# Reading the interface of a minibinder against a Sphingomonadales globin

The starting design was a 74-residue minibinder, modelled against a mostly helical globin from Sphingomonadales.

Target: MKTTENALAAILEESLYAVSANDEDITPRFFERFFALHPGQRANFFHPNITCGAMVNEILQSLLGLATQESWVPTSIQSLVIAHRSYGDIPLALYDEALDLLVETLALAAGERWTTQYDAAWRTQCAELKIMIARAH

Starting binder: PPLLANYKKVNIKKLILAFRAMFVFQEIKGVSPEVQQEVFEELVARFGGLSAAELRERRDEIDEYARELIRERQ

In silico complex, binder last:
Amino acid sequence: MKTTENALAAILEESLYAVSANDEDITPRFFERFFALHPGQRANFFHPNITCGAMVNEILQSLLGLATQESWVPTSIQSLVIAHRSYGDIPLALYDEALDLLVETLALAAGERWTTQYDAAWRTQCAELKIMIARAH
Amino acid sequence: PPLLANYKKVNIKKLILAFRAMFVFQEIKGVSPEVQQEVFEELVARFGGLSAAELRERRDEIDEYARELIRERQ
């Protein structure tokens, strides 16, 4: 497969330019919204062993790696689930909500530059990752 | 392994560069994980200070630099 022939990956890349146009760090906005919905989760995400930015990076890389068919993605997801199991039972629905919220946060960061085509592409990738997380859970 | 594993802070421009690198690694077979990481770090060093618009405009240049780095290490 040639890189210029992967329509889904090309759409995802274009969305990243749209998200980065305002040079916003999305992590604070993601966690403000996440903790507004789930205030009891603050302790789990500020645990000394976990950095909020590193976790968001790992999720975003996995979503992009699926689009480029990277072989390490399934192993990375298994490790993510195992690591979070050691901090307590995190329900599957919470993973699903976090992924949806992450895509919503990208859309907010891009603002008027965000298109329905970008949204559909990211929702496609999130659906695949949700399945992988569920299998590892 | 994920290219941004050593990064604690979210940077969408680094994600863009990682995406370009991953496309090139699919084009050029047999690039080891160690070389992939080295190439990515060199892309960040050279292009990480550019704006989103500049990264988009210089896509072909970024790809070709990645290919050159791979050739040097093969």

Every structure and verdict here came from prediction, not from measured affinities.

The binder's N-terminal loop ran along the target, making backbone hydrogen bonds to the globin's Ala54, Asn57 and Gln61. Its first helix laid Ile12, Leu15, Ile16, Phe19 and Phe23 across a surface that included target Ala9, Leu16, Val19, Leu60, Leu64 and Thr68. Its third helix sat beside target Tyr17 and Ser20, with arginines reaching the globin's Glu13 and Glu14.

Each trial made one or more swaps in the parent, meaning the best design up to that point.

## Trial 1: A52S

Binder Ala52, in the third helix, rested against target Ser20. In the A52S variant, the predicted bond with the target was stronger than in the parent.

Serine kept that contact and added hydrogen bonds to target Ser20 and the backbone of Tyr17, while binder Phe23 lost touch with target Thr3. The hydroxyl probably helped by reaching nearby polar partners with little extra bulk. This variant became the parent.

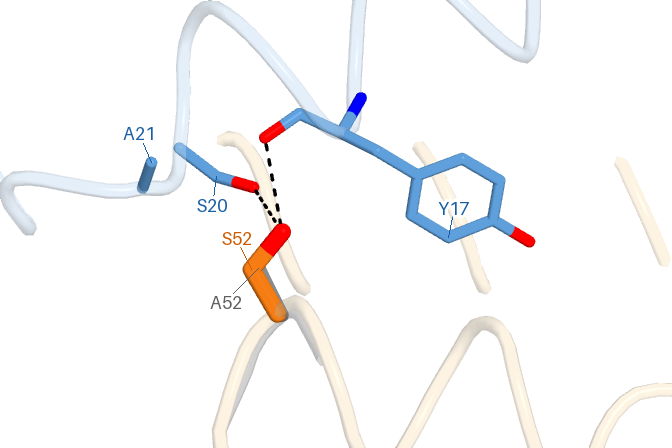
A52S, with the old side chain in gray, the new one in orange, and target Tyr17, Ser20 and Ala21 in blue. The close-ups each come from a single predicted structure, whose polar contacts are dashed; the description keeps to bonds found in a majority of the models.

## Trial 2: K8T

Binder Lys8, in the opening loop, lay against target Thr51 and shared a backbone hydrogen bond with Ala54. The model said K8T left the interface about as strong as before.

Threonine gave up both contacts and leaned on target Ile50 instead, suggesting that this part of the loop had more than one workable arrangement. The swap was not kept.

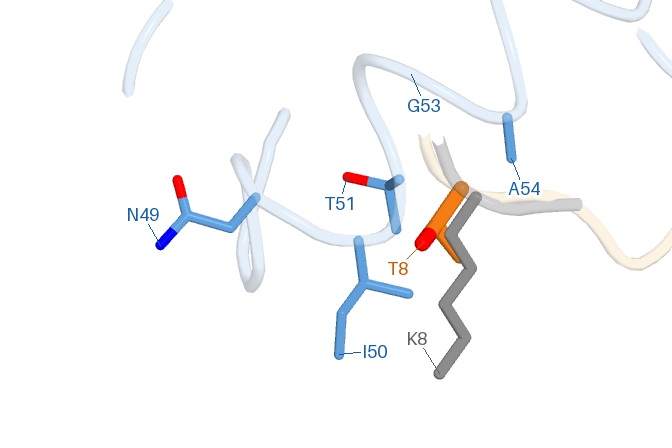
K8T beside target Ile50, Thr51 and Ala54.

## Trial 3: I12V + I16G + L55F

In the binder's first helix, Ile12 touched target Leu16, Val19 and Ser20, and Ile16 covered target Leu16 and Tyr17. Leu55, in the third helix, only grazed that tyrosine. The triple variant was predicted to lose a great deal of affinity.

Val12 kept the same partners, and both Phe55 and Ser52 settled against target Tyr17, but Gly16 was left with just a faint contact to target Leu16. Glycine strips away hydrophobic surface and tends to destabilize helices, making it the likeliest culprit, though it was not tested alone. The parent stayed.

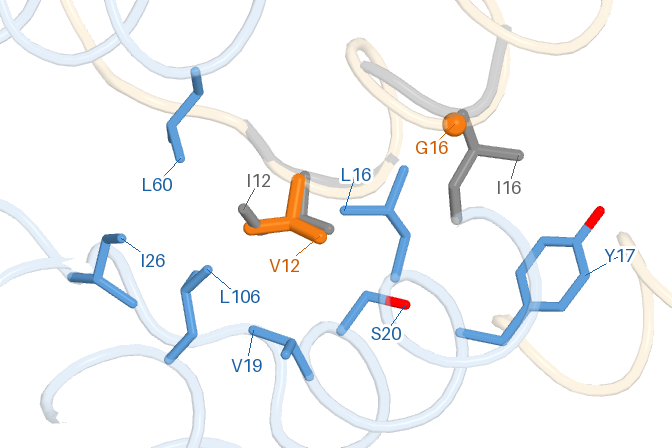
I12V and I16G near target Leu16, Tyr17, Val19 and Ser20.

## Trial 4: K13R

Binder Lys13, in the first helix, formed a salt bridge with target Asp23. With K13R, the computed bond was about as strong as the parent's.

Arginine made the same bridge, and binder Leu15 picked up a contact with target Gln61. Either positive side chain seemed to serve, and lysine was retained.

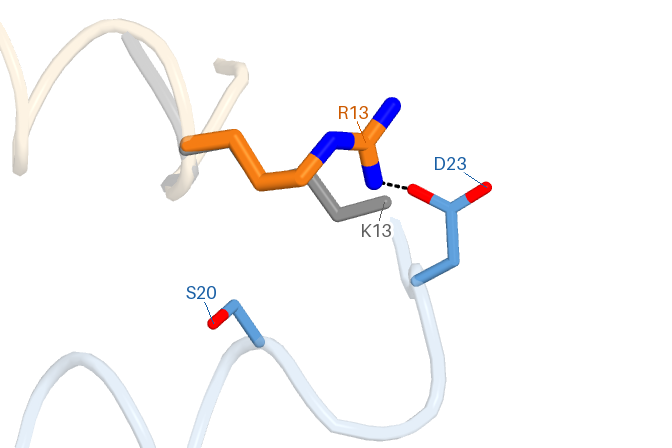
K13R with target Ser20 and Asp23.

## Trial 5: K8E + K14A + S52A

Binder Lys8 touched target Thr51 and Ala54, Lys14 had no lasting partner on the target, and Ser52 hydrogen-bonded to target Tyr17 and Ser20. The model said these swaps together weakened the interface.

Glu8 preserved the lysine's contacts and Ala14 remained uninvolved. Ala52 lost the hydrogen bonds, and binder Val10 slipped off target Gly53. Undoing the gain from trial 1 plausibly explained the drop, although removing two positive charges opposite an acidic target may also have mattered. None of the swaps was kept.

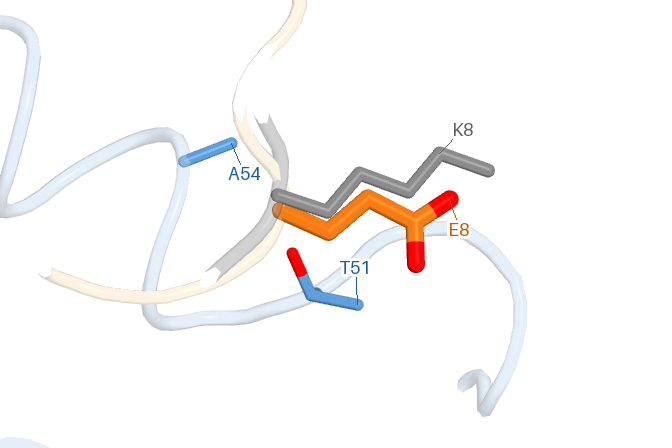
K8E next to target Thr51 and Ala54.

## Trial 6: P2E

Binder Pro2, near the tip of the loop, sat against target Gln61 and Trp72. The P2E variant was expected to keep roughly the parent's affinity.

Glutamate still touched Trp72 and hydrogen-bonded to target Ser76, but it left Gln61 and brought its negative charge near target Glu58. Binder Phe19 also reached target Ala67. The gains and penalties may have cancelled, and proline stayed.

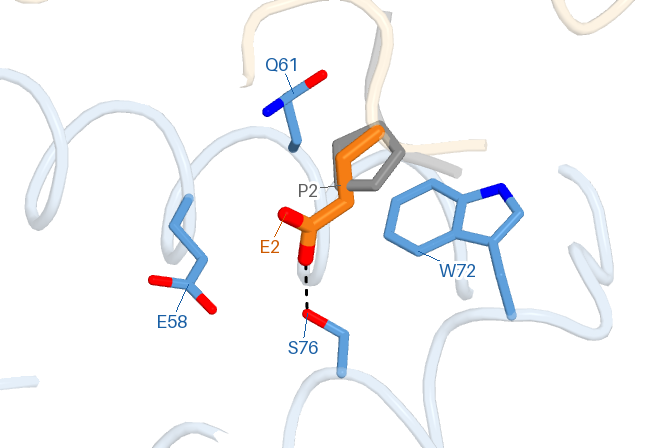
P2E among target Glu58, Gln61, Trp72 and Ser76.

## Trial 7: R56H

Binder Arg56, in the third helix, made a salt bridge with target Glu14 and lay along Tyr17. In the R56H variant, predicted binding was about as strong as in the parent.

Histidine touched both residues, with a hydrogen bond to Glu14 replacing the bridge, and binder Arg59 gained contact with target Tyr17. A full positive charge at position 56 therefore looked optional. The parent was unchanged.

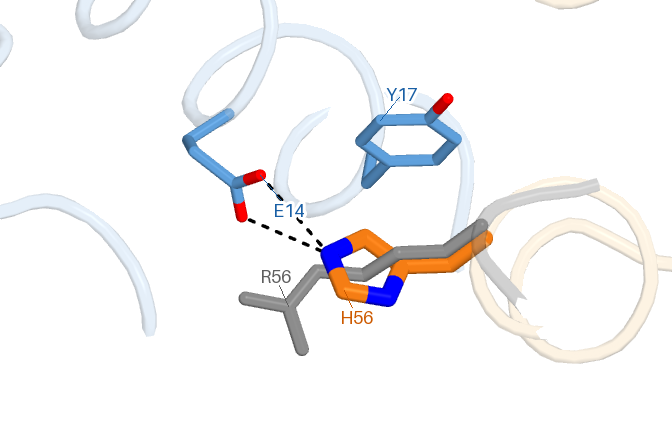
R56H facing target Glu14 and Tyr17.

## Trial 8: I16M + F19N + F23Y

All three positions lay along the binder's first helix. Ile16 covered target Leu16 and Tyr17, Phe19 spanned Ala9, Glu13, Leu64 and Thr68, and Phe23 met Glu5, Ala9 and Thr68. According to the model, the combination weakened the interface.

Met16 kept its partners, but Asn19 only brushed target Glu13 and Leu64, and Tyr23 held on to Thr68 alone. New contacts from binder Lys8, Val10 and Leu15 did not make up the difference. A small polar residue on a largely nonpolar patch was a plausible cause, though the swaps could not be judged separately. All were dropped.

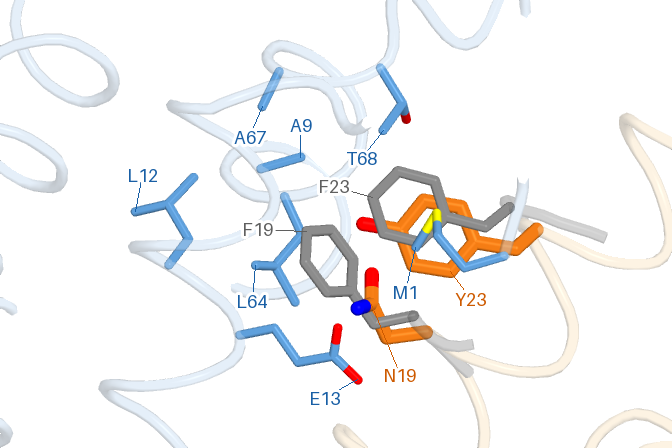
F19N and F23Y around target Ala9, Glu13, Leu64 and Thr68.

## Trial 9: R59K

Binder Arg59, in the third helix, formed salt bridges with target Glu13 and Glu14. The R59K variant was predicted to hold about the same affinity as the parent.

Lysine kept the Glu14 bridge, lost the one to Glu13 and lay against target Tyr17. Reaching both glutamates from here was apparently unnecessary. Arginine stayed.

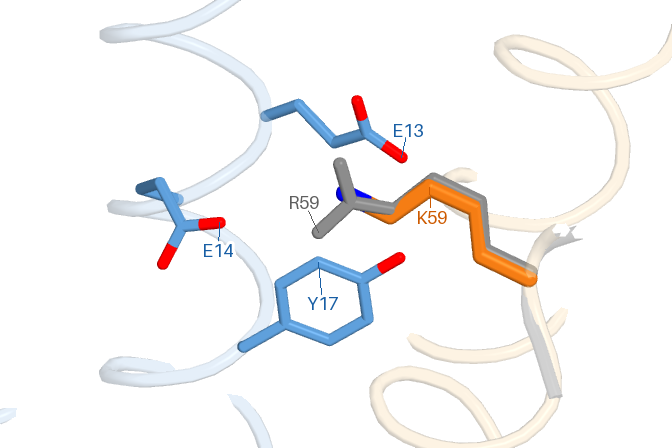
R59K with target Glu13, Glu14 and Tyr17.

## Trial 10: F19M

The ring of binder Phe19 sat among target Ala9, Glu13, Leu64 and Thr68. With F19M, the modelled bond was on a par with the parent's.

Methionine retained all of those neighbors except Thr68. Read alongside trial 8, this suggested that the site valued nonpolar bulk more than an aromatic ring as such. The swap was not carried forward.

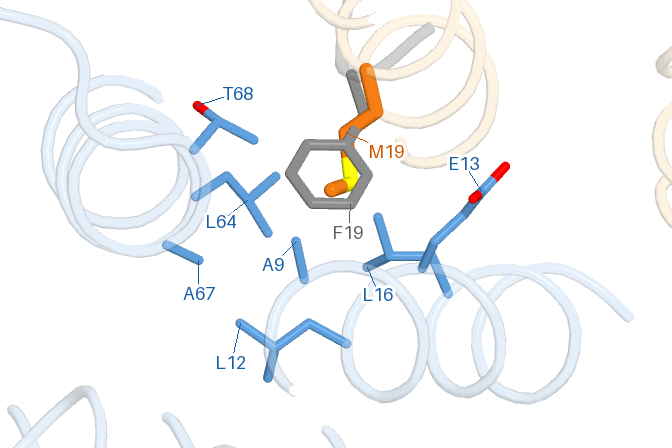
F19M against target Ala9, Glu13, Leu64 and Thr68.

## Trial 11: R56K

This trial returned to binder Arg56, the partner of target Glu14 and Tyr17. The model said R56K left the strength of the interface essentially intact.

Lysine stayed against Tyr17 but made no bridge to Glu14, despite its charge. Exposed salt bridges often contribute little because water competes for both partners, which may have applied here. The parent stood.

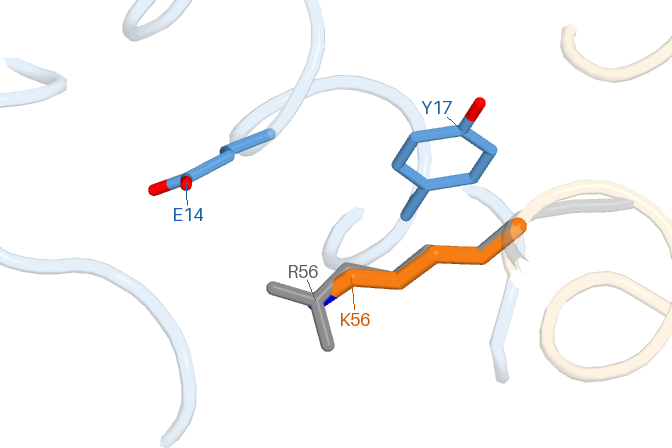
R56K near target Glu14 and Tyr17.

## Trial 12: R56Y

Here an uncharged aromatic replaced binder Arg56, which had touched target Glu14 and Tyr17. The R56Y variant was expected to match the parent's affinity, more or less.

The new ring rested on target Tyr17, as did binder Arg59, and position 56 lost its link to Glu14. Every residue tried here touched Tyr17, so that contact may have mattered more than charge. Arginine was retained.

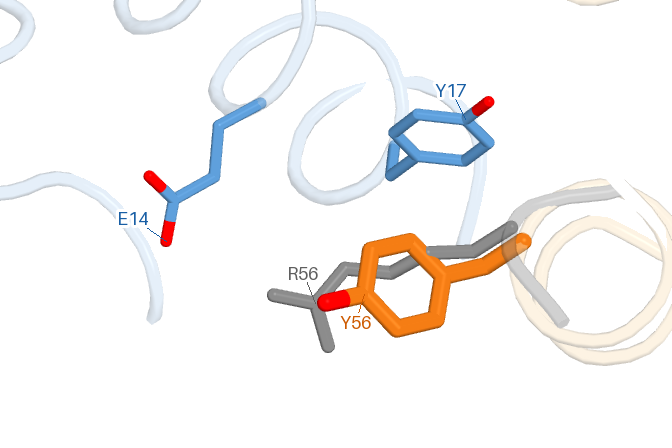
R56Y alongside target Glu14 and Tyr17.

## Trial 13: Y7I

Binder Tyr7, in the opening loop, hydrogen-bonded through its backbone to target Asn57. In the Y7I variant, the predicted bond with the target was weaker than in the parent.

Isoleucine made the same hydrogen bond, so the contacts did not explain the loss. A beta-branched side chain may have suited the loop's shape less well, but that was only a guess. Tyrosine stayed.

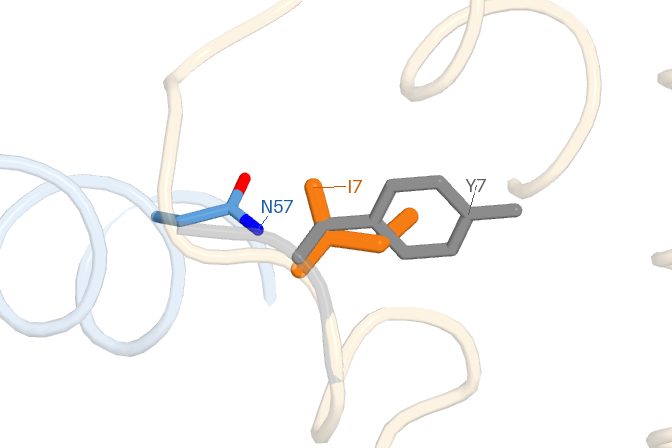
Y7I beside target Asn57.

## Trial 14: L15V + G49S + D63S

Binder Leu15, in the first helix, nestled against target Leu60 and Leu64. Neither Gly49, in a loop, nor Asp63, in the third helix, had a persistent target contact. The model said the three swaps strengthened the interface.

Val15 touched target Leu16 instead, and both serines stayed out of contact. Binder Met22 gained target Leu64, and Gln26 added a hydrogen bond to target Gln69. Meanwhile, binder Lys13 lost its bridge to target Asp23, and Arg20 no longer lay snugly against target Glu13, though their salt bridge survived.

The smaller valine may have let the helix reseat, and removing Asp63 may have eased repulsion from the acidic target. No swap was isolated, so the credit belonged to the set, and all three entered the new parent.

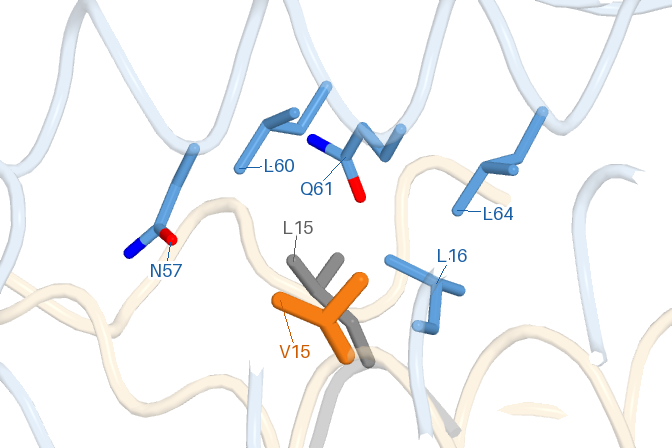
L15V near target Leu16, Leu60 and Leu64.

## Trial 15: I16L

In the new parent, binder Ile16 still covered target Leu16 and Tyr17. The I16L variant was predicted to keep about the same affinity.

Leucine touched the same pair, although binder Val15 lost its contact with target Leu16. A hydrophobic side chain of this size seemed sufficient with either branching pattern. Isoleucine stayed.

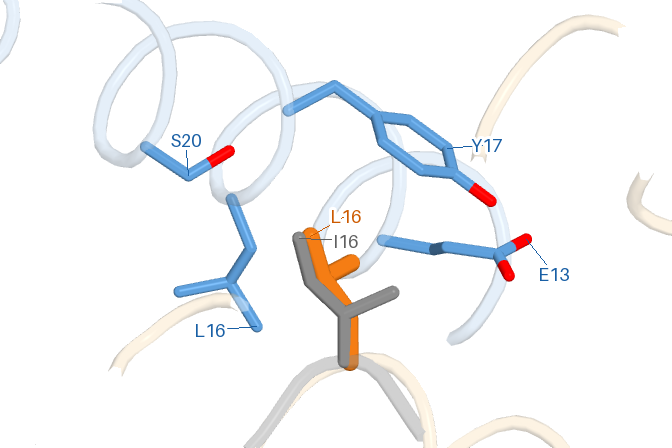
I16L over target Leu16 and Tyr17.

## Trial 16: I12V

Binder Ile12 lay against target Leu16, Val19 and Ser20. With I12V alone, the computed bond was about as strong as the parent's.

Valine kept Val19 and Ser20 but fell short of Leu16. This tolerance suggested that I12V had not driven the loss in trial 3, although the parent differed then. The swap was not kept.

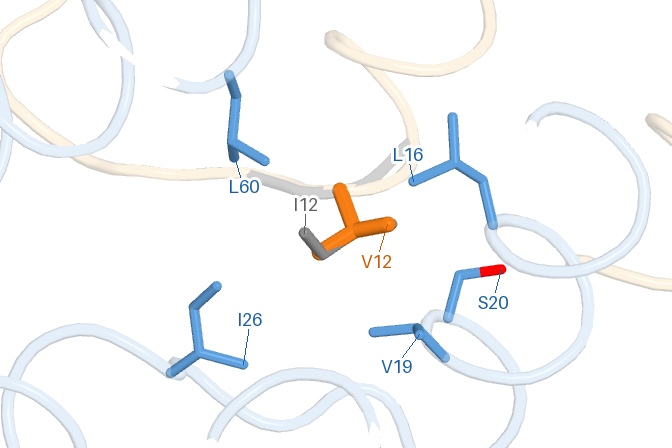
I12V with target Leu16, Val19 and Ser20.

## What this target wants from a binder

The best design came from trial 14 and carried L15V + G49S + A52S + D63S. Its modelled interface was a confident one, and it was predicted to bind far better than the start.

Final binder: PPLLANYKKVNIKKVILAFRAMFVFQEIKGVSPEVQQEVFEELVARFGSLSSAELRERRDEISEYARELIRERQ

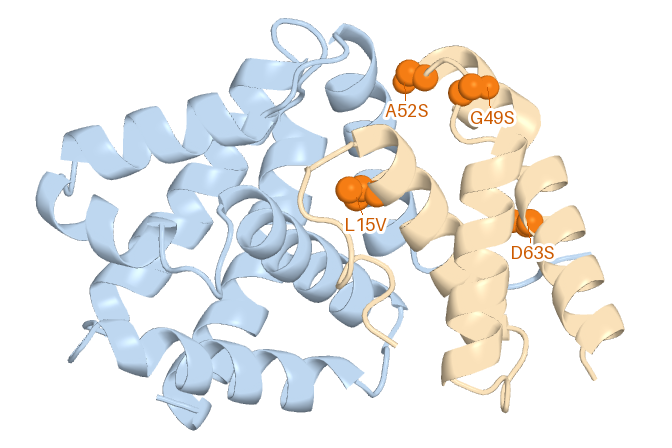
The final complex, with the target in pale blue, the binder in pale orange and the side chains changed from the start as orange spheres.

The predictions favored a nonpolar face on the binder's first helix. Position 12 took isoleucine or valine beside target Val19, position 16 took isoleucine or leucine over target Leu16 and Tyr17, and position 19 took phenylalanine or methionine between target Ala9 and Leu64. Binder Met22 and Phe23 extended that face toward target Thr68. Valine at 15 was favored as part of a set with serines at 49 and 63.

Among polar contacts, the clearest preference was for serine at binder position 52, within hydrogen-bonding reach of the target's Tyr17 backbone. The binder's opening loop held target Asn57 and Gln61 through backbone hydrogen bonds, with tyrosine preferred over isoleucine at 7. Binder Arg20, Arg56 and Arg59 complemented target Glu13 and Glu14, but the individual bridges tested from 56 and 59 looked dispensable.

The predictions argued against isoleucine at 7 and a return to alanine at 52. They also warned against giving up the first helix's hydrophobic bulk, as with glycine at 16 or asparagine at 19, though each of those appeared only alongside other swaps.